# Shaping a nanobody against bacterial thioredoxin

The starting design is a 123-residue nanobody, modelled with its binding loops against bacterial thioredoxin, a small redox protein.

Target sequence: MSDKIANLTNDTFKSTISSATPTLVDFWAPWCGPCKAIAPILEELATELDGKVKITKVNVDDNDAISAEYGIRAIPTMLLFKGGQLVEQFVGMQPKASLKEKLLAKI

Starting nanobody: QVQLQESGGGLVQAGGSLRLSCAASGRTSRIYATGWFRQAPGKEREFVTAINWDSGSTNYADSVKGRFTISRDNAKNTAYLQMNSLKPEDTAVYYCAGTASIYYGSEEYYGYWGQGTQVTVSS

This is the structural model for those sequences.
């Protein structure tokens, strides 16, 4: 578990994505191998992008309302928010360099 | 959560047919793909076939191509495995599995599992 990556719940989701700092939300589940393979990449990016992009996670098995609101049918899926507005979606595995470049282009 | 229940297993002679069903209940919107796996005595569980619930796309292990057909009925939350031209080598416990993962070609992608149903093919 990363100290820099917050686990969002139904109660904390909206306030977190409304922040002035762009927020990346990783939708995952504990049984999902590809979701877990992304975790080290997100930990590295959380450090490298500290202060520029906030990196967070939502466990879809525990927080169904969030997944339903944004139509998350498949995982891993990441959503990028700026000021509460959805601005980018990443579906499936993402290479670190590609993900970092895309995040920096949207901040 | 998602619950999966297989049915339709049994004893059949070589060359015969069986149809397995996998009924899903609970949070069935969590099912992006359904797969069938099988495990013969003393062997590792192996992939048989999978279907994408949204697109209907299918894939099959080489050992069952042309003999087995997977289908689904989204309205009934049920997937089916039609097994034709059965061989003694098809004898196994057959497991239905479900996943929300966008990847579903092998066992490690599946998070929801049924209890299994026995298929026995006699020579």
């Amino acid at each position: 578990m990363s100290d820099k990556i917050a686990n969002l719940t139904n109660d904390t989701f909206k306030s977190t994505i409304s922040s002035a700092t762009p927020t990346l939300v990783d939708f995952w589940a504990p049984w999902c191998g590809p979701c877990k393979a992304i975790a080290p990449i997100l930990e590295e990016l959380a450090t490298e992008l500290d202060g520029k992009v906030k990196i967070t996670k939502v466990n879809v098995d525990d927080n169904d309302a969030i997944s339903a609101e944004y139509g998350i049918r498949a995982i891993p899926t990441m959503l990028l928010f700026k000021g509460g507005q959805l601005v980018e979606q990443f579906v499936g595995m993402q290479p670190k360099a590609s993900l970092k470049e895309k995040l920096l282009a949207k901040i | 959560q998602v619950q999966l229940q297989e049915s339709g297993g049994g004893l059949v002679q070589a060359g015969g047919s069986l149809r397995l069903s996998c009924a899903a209940s609970g949070r069935t919107s969590r099912i992006y793909a359904t797969g069938w796996f099988r495990q013969a005595p003393g062997k590792e569980r192996e992939f048989v076939t999978a279907i994408n619930w949204d697109s209907g796309s299918t894939n099959y292990a080489d050992s069952v191509k042309g003999r087995f057909t997977i289908s689904r009925d989204n309205a009934k939350n049920t997937a089916y495995l039609q097994m034709n031209s059965l061989k003694p080598e098809d004898t196994a416990v057959y497991y239905c599995a479900g996943t929300a993962s966008i990847y579903y070609g092998s066992e490690e992608y599946y998070g929801y599992w049924g209890q299994g149903t026995q298929v026995t093919v006699s020579s």

Residues are numbered sequentially along each chain, not by an antibody scheme. All structures and outcomes here are predictions, with no measured affinities behind them.

The nanobody's CDR3 loop runs along the target's Ile75, making backbone hydrogen bonds through Ala100 and Ile102, while its tyrosines meet the target's Trp31, Pro34 and Met93. In CDR1, Arg27 and Arg30 face the target's Asp61 and Asp64. The target's Arg73 is held by Ser29, Ile31 and Tyr32 of CDR1 and by a salt bridge from Asp54 of CDR2.

Each mutant is built on the baseline, meaning the best design so far, and compared with it.

## CDR3 along the target's loops

A100M lengthens a CDR3 alanine that rests against the target's Trp31 and Ile75. The calculation favors it, and it becomes the baseline. Met100 keeps the alanine's contacts and extends to the target's Val60, Ile72, Arg73 and Ala74, while the nanobody's Arg30 gains contact with Asp61. The flexible, nonpolar chain probably fills a largely hydrophobic hollow that a methyl group leaves open.

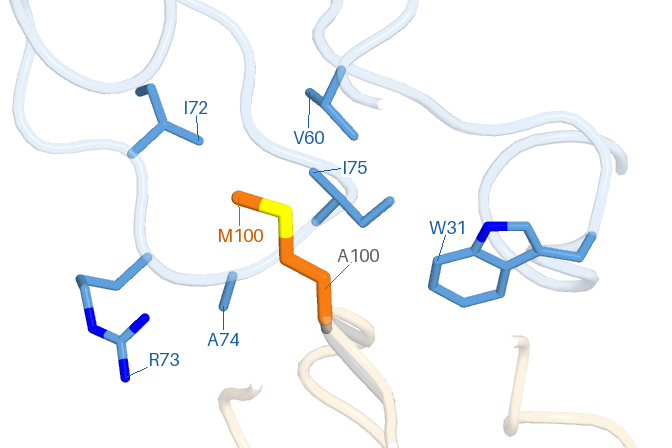
A100M, with the old side chain in gray, the new one in orange, and the target's Trp31, Val60 and Ile72 through Ile75 in blue. These views use one predicted model apiece and draw its polar contacts as dashes; some don't hold up in repeat predictions, and the text doesn't count them.

Y103R replaces a CDR3 tyrosine that covers the target's Pro34, Gly92 and Met93 and hydrogen-bonds to the Met93 backbone. This mutant comes out behind in the prediction. Arginine holds only Pro34, and the nanobody's Met100 loses touch with Trp31. A charged chain seems a poor substitute for a flat ring on this nonpolar patch.

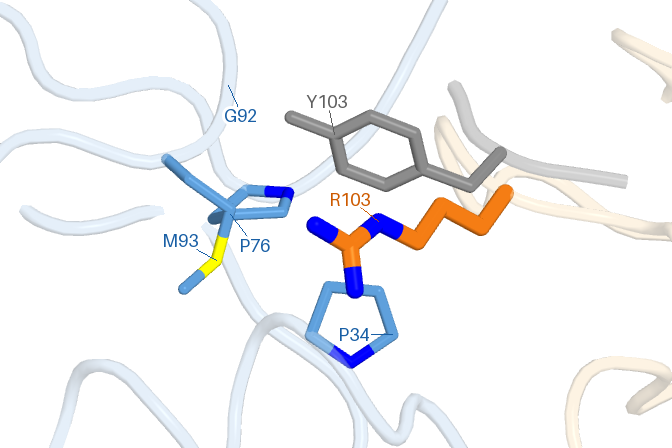
Y103R beside the target's Pro34, Pro76, Gly92 and Met93.

I102A trims a CDR3 isoleucine that leans on the target's Ala74 and makes a backbone hydrogen bond with Ile75. The swap is expected to hurt badly, and the complex can no longer be modelled reliably. Alanine could make the same backbone bond, so the branched side chain may be what seats this stretch of loop.

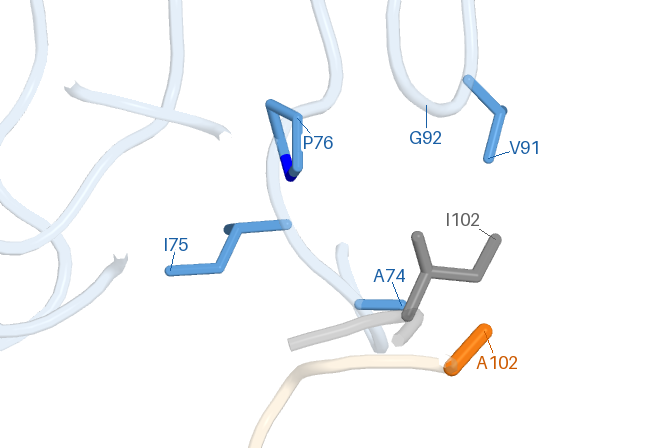
I102A laid onto the baseline's pose, near the target's Ala74, Ile75, Pro76 and Val91.

Y103G removes the ring that lies over the target's Pro34, Gly92 and Met93. The calculation strongly disfavors it and finds no dependable placement for the nanobody. Glycine offers no side chain to the patch and probably loosens CDR3 as well.

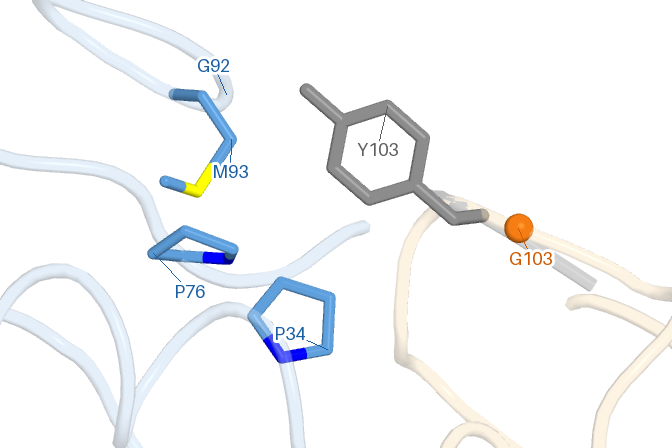
Y103G with the target's Pro34, Gly92 and Met93.

G111D adds an acid where a CDR3 glycine just grazes the target's Trp31. The mutant falls behind in the prediction. Asp111 does settle against Trp31, but the nanobody's Met100 loses Val60, and Arg27 and Arg30 give up some contact with the target's aspartates. Making room for the side chain may shift the rest of the interface.

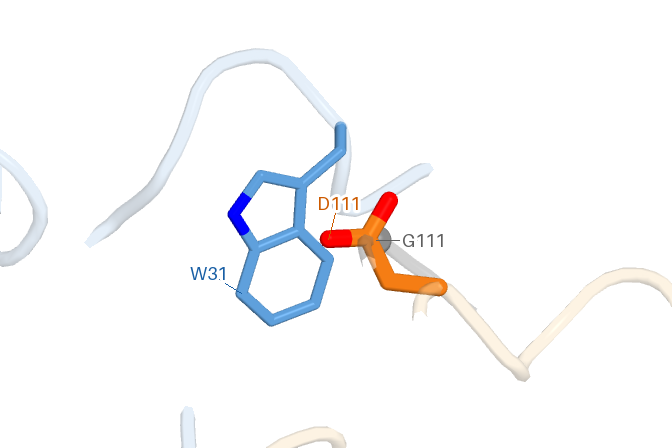
G111D next to the target's Trp31.

I102G takes away the whole side chain that meets the target's Ala74. It comes out far behind in the prediction, with no trustworthy pose. Together with the alanine mutant, this suggests that position 102 needs nonpolar bulk to support its backbone bond to the target's Ile75.

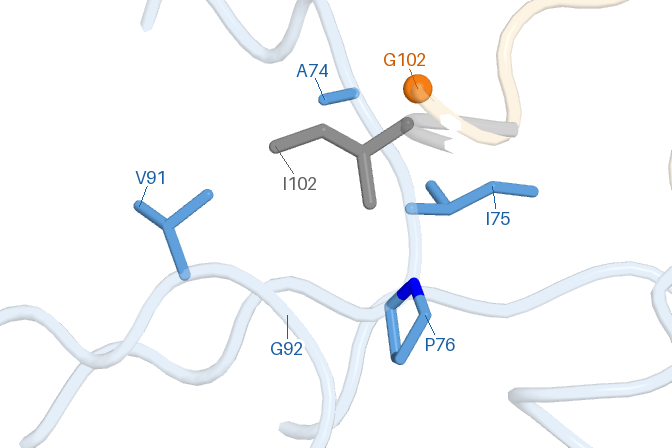
I102G near the target's Ala74, Ile75, Pro76 and Val91.

## Where CDR1 and CDR3 share the surface

R27S+G111L shortens the CDR1 arginine, which in the baseline forms a salt bridge with the target's Asp64, and enlarges the glycine beside the target's Trp31. The pair is strongly disfavored by the calculation, and its binding position is left uncertain. The lost charge, crowding by leucine, or both could be responsible.

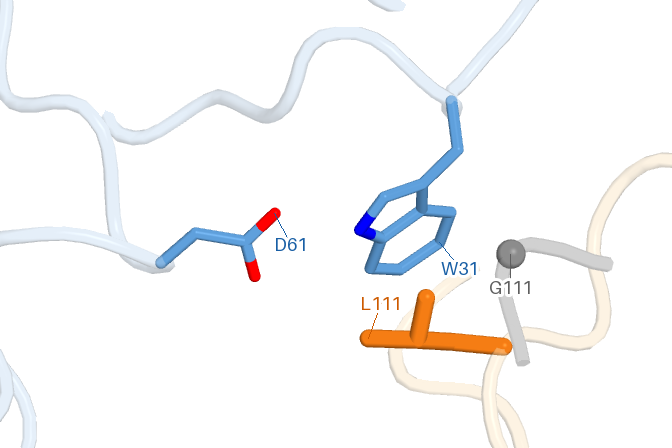
G111L, one swap of the pair, with the target's Trp31 and Asp61.

S29L+S101N changes two serines. Ser29 in CDR1 makes a backbone hydrogen bond to the target's Arg73, and Ser101 in CDR3 brushes its Trp31 and Ile75. Together the swaps are expected to hurt. Leu29 lacks that bond and only skims Ile72 and Arg73, Asn101 reaches Pro34, and the nanobody's Arg30 loses its hydrogen bonds to the target backbone. CDR1 appears to slip, though neither swap can be singled out.

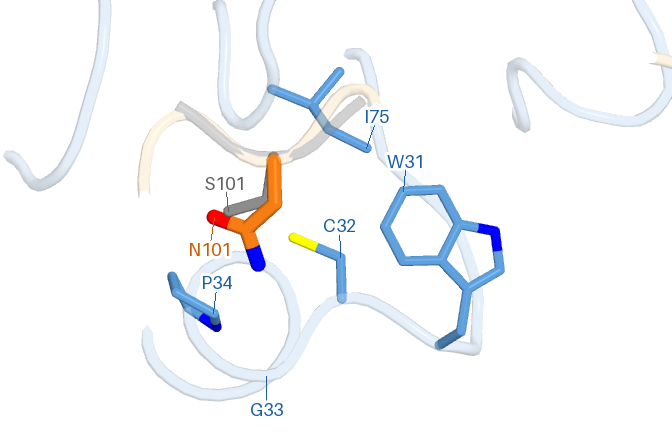
S101N, one swap of the pair, among the target's Trp31, Cys32, Gly33, Pro34 and Ile75.

M100R puts a charge in place of the methionine nestled among the target's Trp31, Val60 and Ile72 through Ile75. The prediction puts it behind the baseline. Arginine keeps Trp31, Val60 and Ile75 and hydrogen-bonds to the Ile72 backbone, but no longer lies against Arg73 or Ala74. Length alone is apparently not enough, and partly burying a charge here is probably costly.

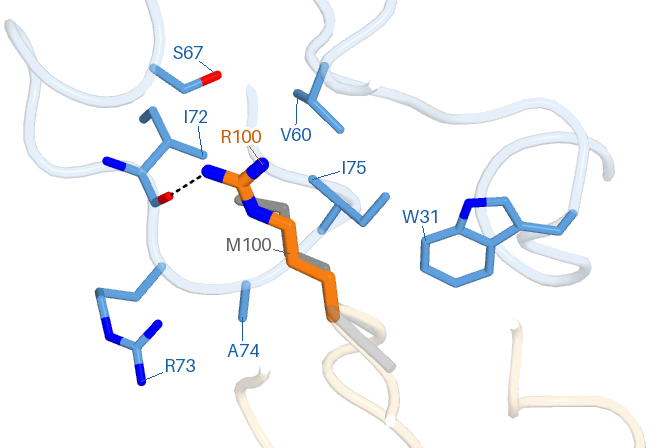
M100R among the target's Trp31, Val60, Ser67 and Ile72 through Ile75.

Y32H exchanges the CDR1 tyrosine resting on the target's Arg73 and Ala74 for a smaller, more polar ring. The calculation disfavors it heavily and yields no convincing complex. Tyrosine's broad face is generally a good partner for arginine, and histidine may cover this spot too poorly.

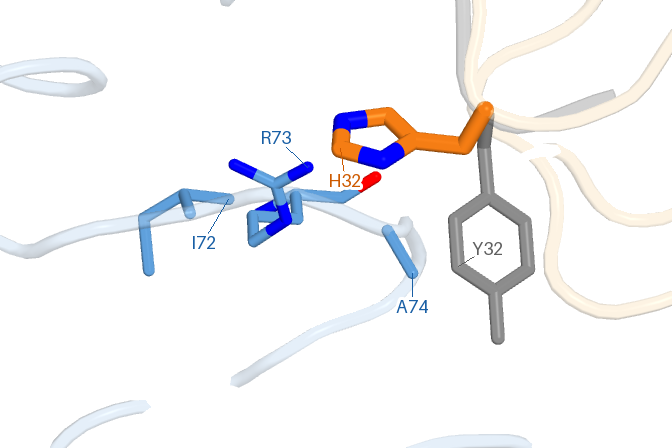
Y32H beside the target's Ile72, Arg73 and Ala74.

Y103P puts a compact, rigid residue in place of the tyrosine spanning the target's Pro34, Gly92 and Met93. This swap is expected to hurt. Like arginine, proline retains only Pro34, and the nanobody's Met100 loses Trp31 and Val60. Tyrosine's advantage seems to be that it bridges the whole patch and hydrogen-bonds at its far side.

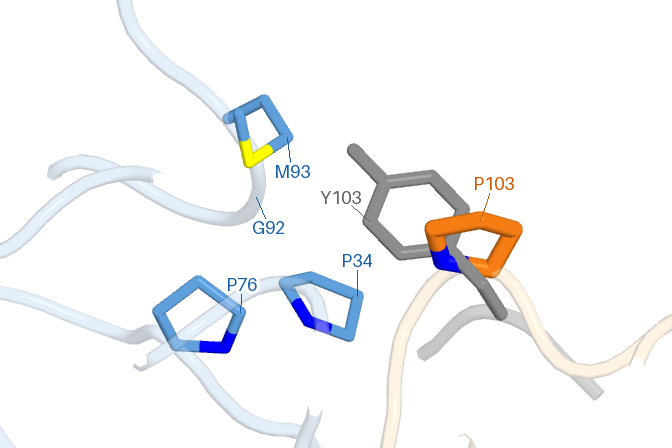
Y103P with the target's Pro34, Pro76, Gly92 and Met93.

## CDR1 beside Val60, Asp61 and Asp64

R30W+I102G pairs a CDR1 swap with removal of the isoleucine at the target's Ala74. In the baseline, Arg30 forms salt bridges with the target's Asp61 and Asp64 and hydrogen-bonds to the backbone of Val60 and Asp61. The mutant lands far behind in the prediction, without a credible pose. I102G alone does the same, so this says little about tryptophan.

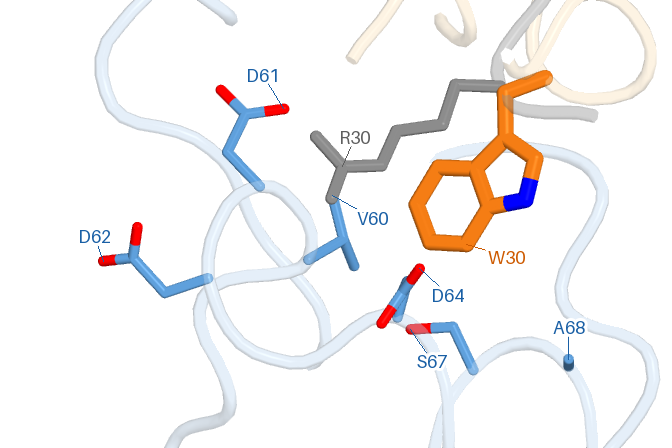
R30W from the double mutant, near the target's Val60, Asp61, Asp62 and Asp64.

R30W alone replaces that same arginine, with its salt bridges and hydrogen bonds, and leaves Ile102 in place. The calculation disfavors it. Tryptophan lies against the target's Asp61 and Asp64 without making those bonds. Its large ring probably gains little from sitting on acidic residues.

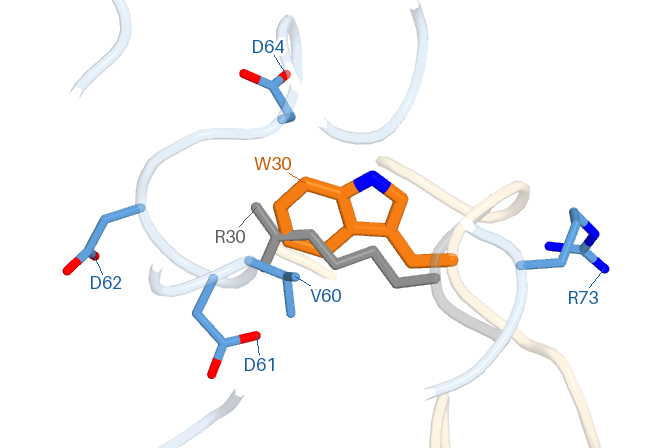
R30W with the target's Val60, Asp61, Asp64 and Arg73.

R30L puts a smaller, aliphatic side chain in place of the arginine paired with the target's Asp61 and Asp64. It comes out ahead in the prediction and joins Met100 in the baseline. Leucine gives up the polar bonds and rests on the target's Val60, which Met100 also touches. It may extend that nonpolar cluster in a way tryptophan does not, and exposed salt bridges can be worth less than they look because water competes for both charges.

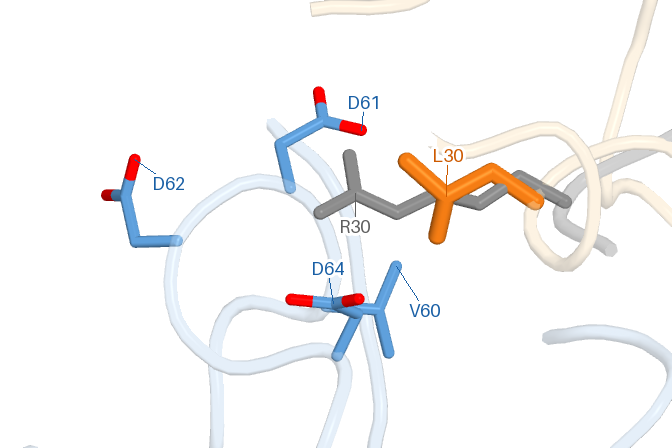
R30L beside the target's Val60, Asp61, Asp62 and Asp64.

## Around Trp31 and Asp64

S101E places a longer, acidic side chain where the CDR3 serine lightly touches the target's Trp31 and Ile75. It is expected to hurt a great deal. Yet glutamate meets the target's Trp31, Cys32 and Pro34 and hydrogen-bonds to the Gly33 backbone, so the contacts alone do not explain the result. One possibility is the cost of drawing a carboxylate out of water against an uncharged loop.

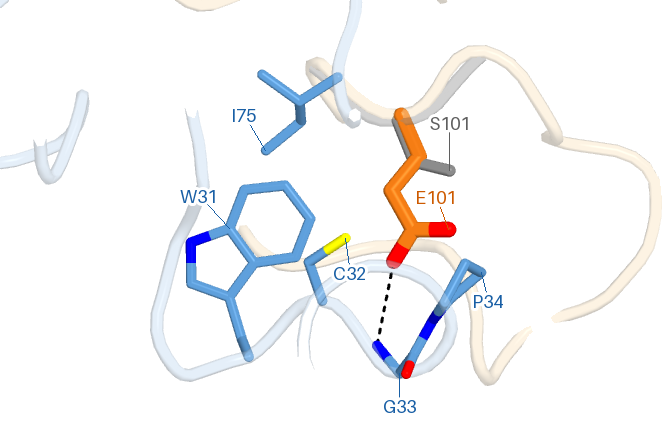
S101E against the target's Trp31, Cys32, Gly33 and Pro34.

S29R adds a positive charge at the CDR1 serine whose backbone bonds to the target's Arg73. The prediction is essentially level, so the baseline keeps serine. Arg29 preserves the backbone bond, touches the target's Ala68 and forms a salt bridge with Asp64, but the nanobody's Arg27 loses its own bridge to that aspartate. One ion pair seems simply to replace another.

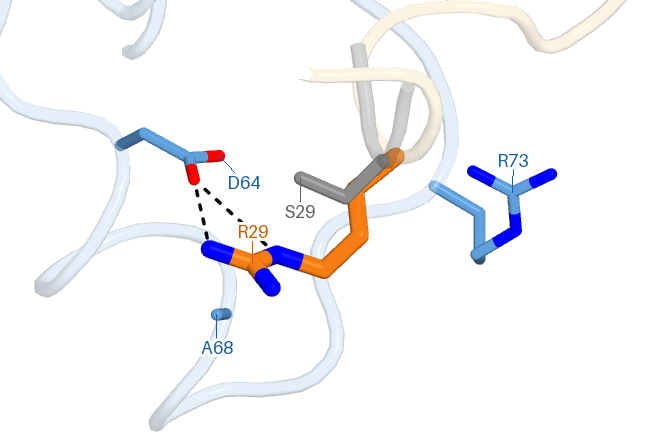
S29R with the target's Asp64, Ala68 and Arg73.

R27K+Y109D changes the CDR1 arginine paired with the target's Asp64 and the CDR3 tyrosine lying on its Pro34. The pair is favored by the calculation, and both swaps enter the baseline. Lys27 keeps the salt bridge, Asp109 leaves Pro34 and only brushes Trp31, and the nanobody's Leu30 now also touches Asp64. The contacts give no clear reason for the gain, and neither swap is tested alone.

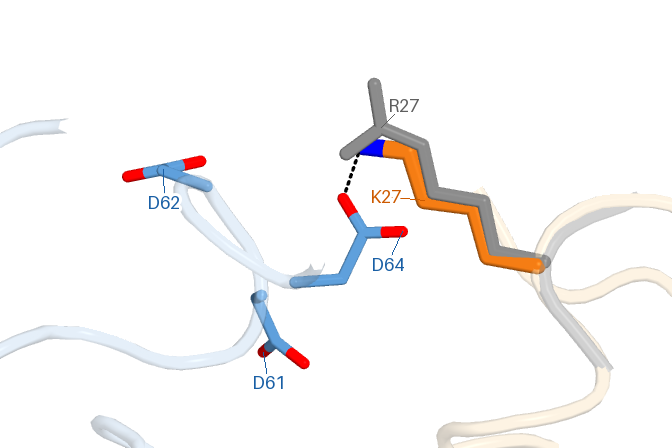
R27K, one swap of the pair, near the target's Asp61, Asp62 and Asp64.

## The resulting complex

The best design overall is R27K+R30L+A100M+Y109D. It comes out far ahead of the starting nanobody in the prediction, and its interface is modelled with confidence.

Final nanobody: QVQLQESGGGLVQAGGSLRLSCAASGKTSLIYATGWFRQAPGKEREFVTAINWDSGSTNYADSVKGRFTISRDNAKNTAYLQMNSLKPEDTAVYYCAGTMSIYYGSEEDYGYWGQGTQVTVSS

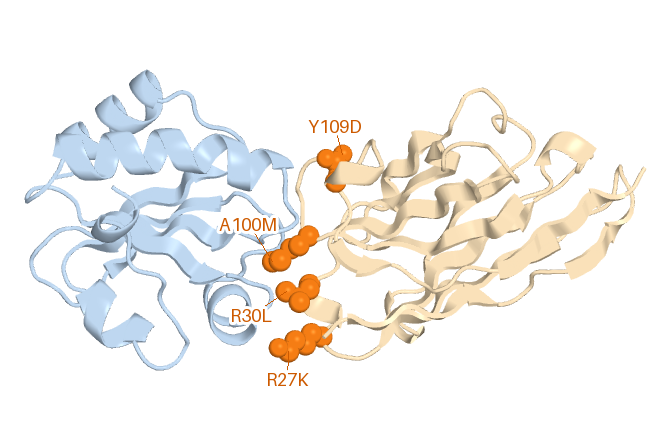
The whole final complex, with the target in pale blue, the nanobody in pale orange, and side chains that differ from the start as orange spheres.

## What thioredoxin wants from a binder

The predictions favor a nonpolar core built around backbone hydrogen bonds to the target's Ile75. On the nanobody, that means a long, uncharged side chain such as methionine at 100 and a branched one such as isoleucine at 102. They also favor tyrosine at 103, spanning the target's Pro34 and Met93, and at 32, against its Arg73 and Ala74.

In CDR1, the predictions prefer leucine at 30, on the target's Val60, to either arginine or tryptophan. The best design retains a positive charge at 27 for the target's Asp64, and a further one at 29 brings no predicted gain.

The calculation argues against shrinking the nanobody's positions 32, 102 or 103, putting arginine at 100 or 103, and adding an acid at 101 or 111, where serine and glycine fare better beside the target's Trp31. Extra contacts pay off in these predictions only when their chemistry suits the surface and the core stays in place.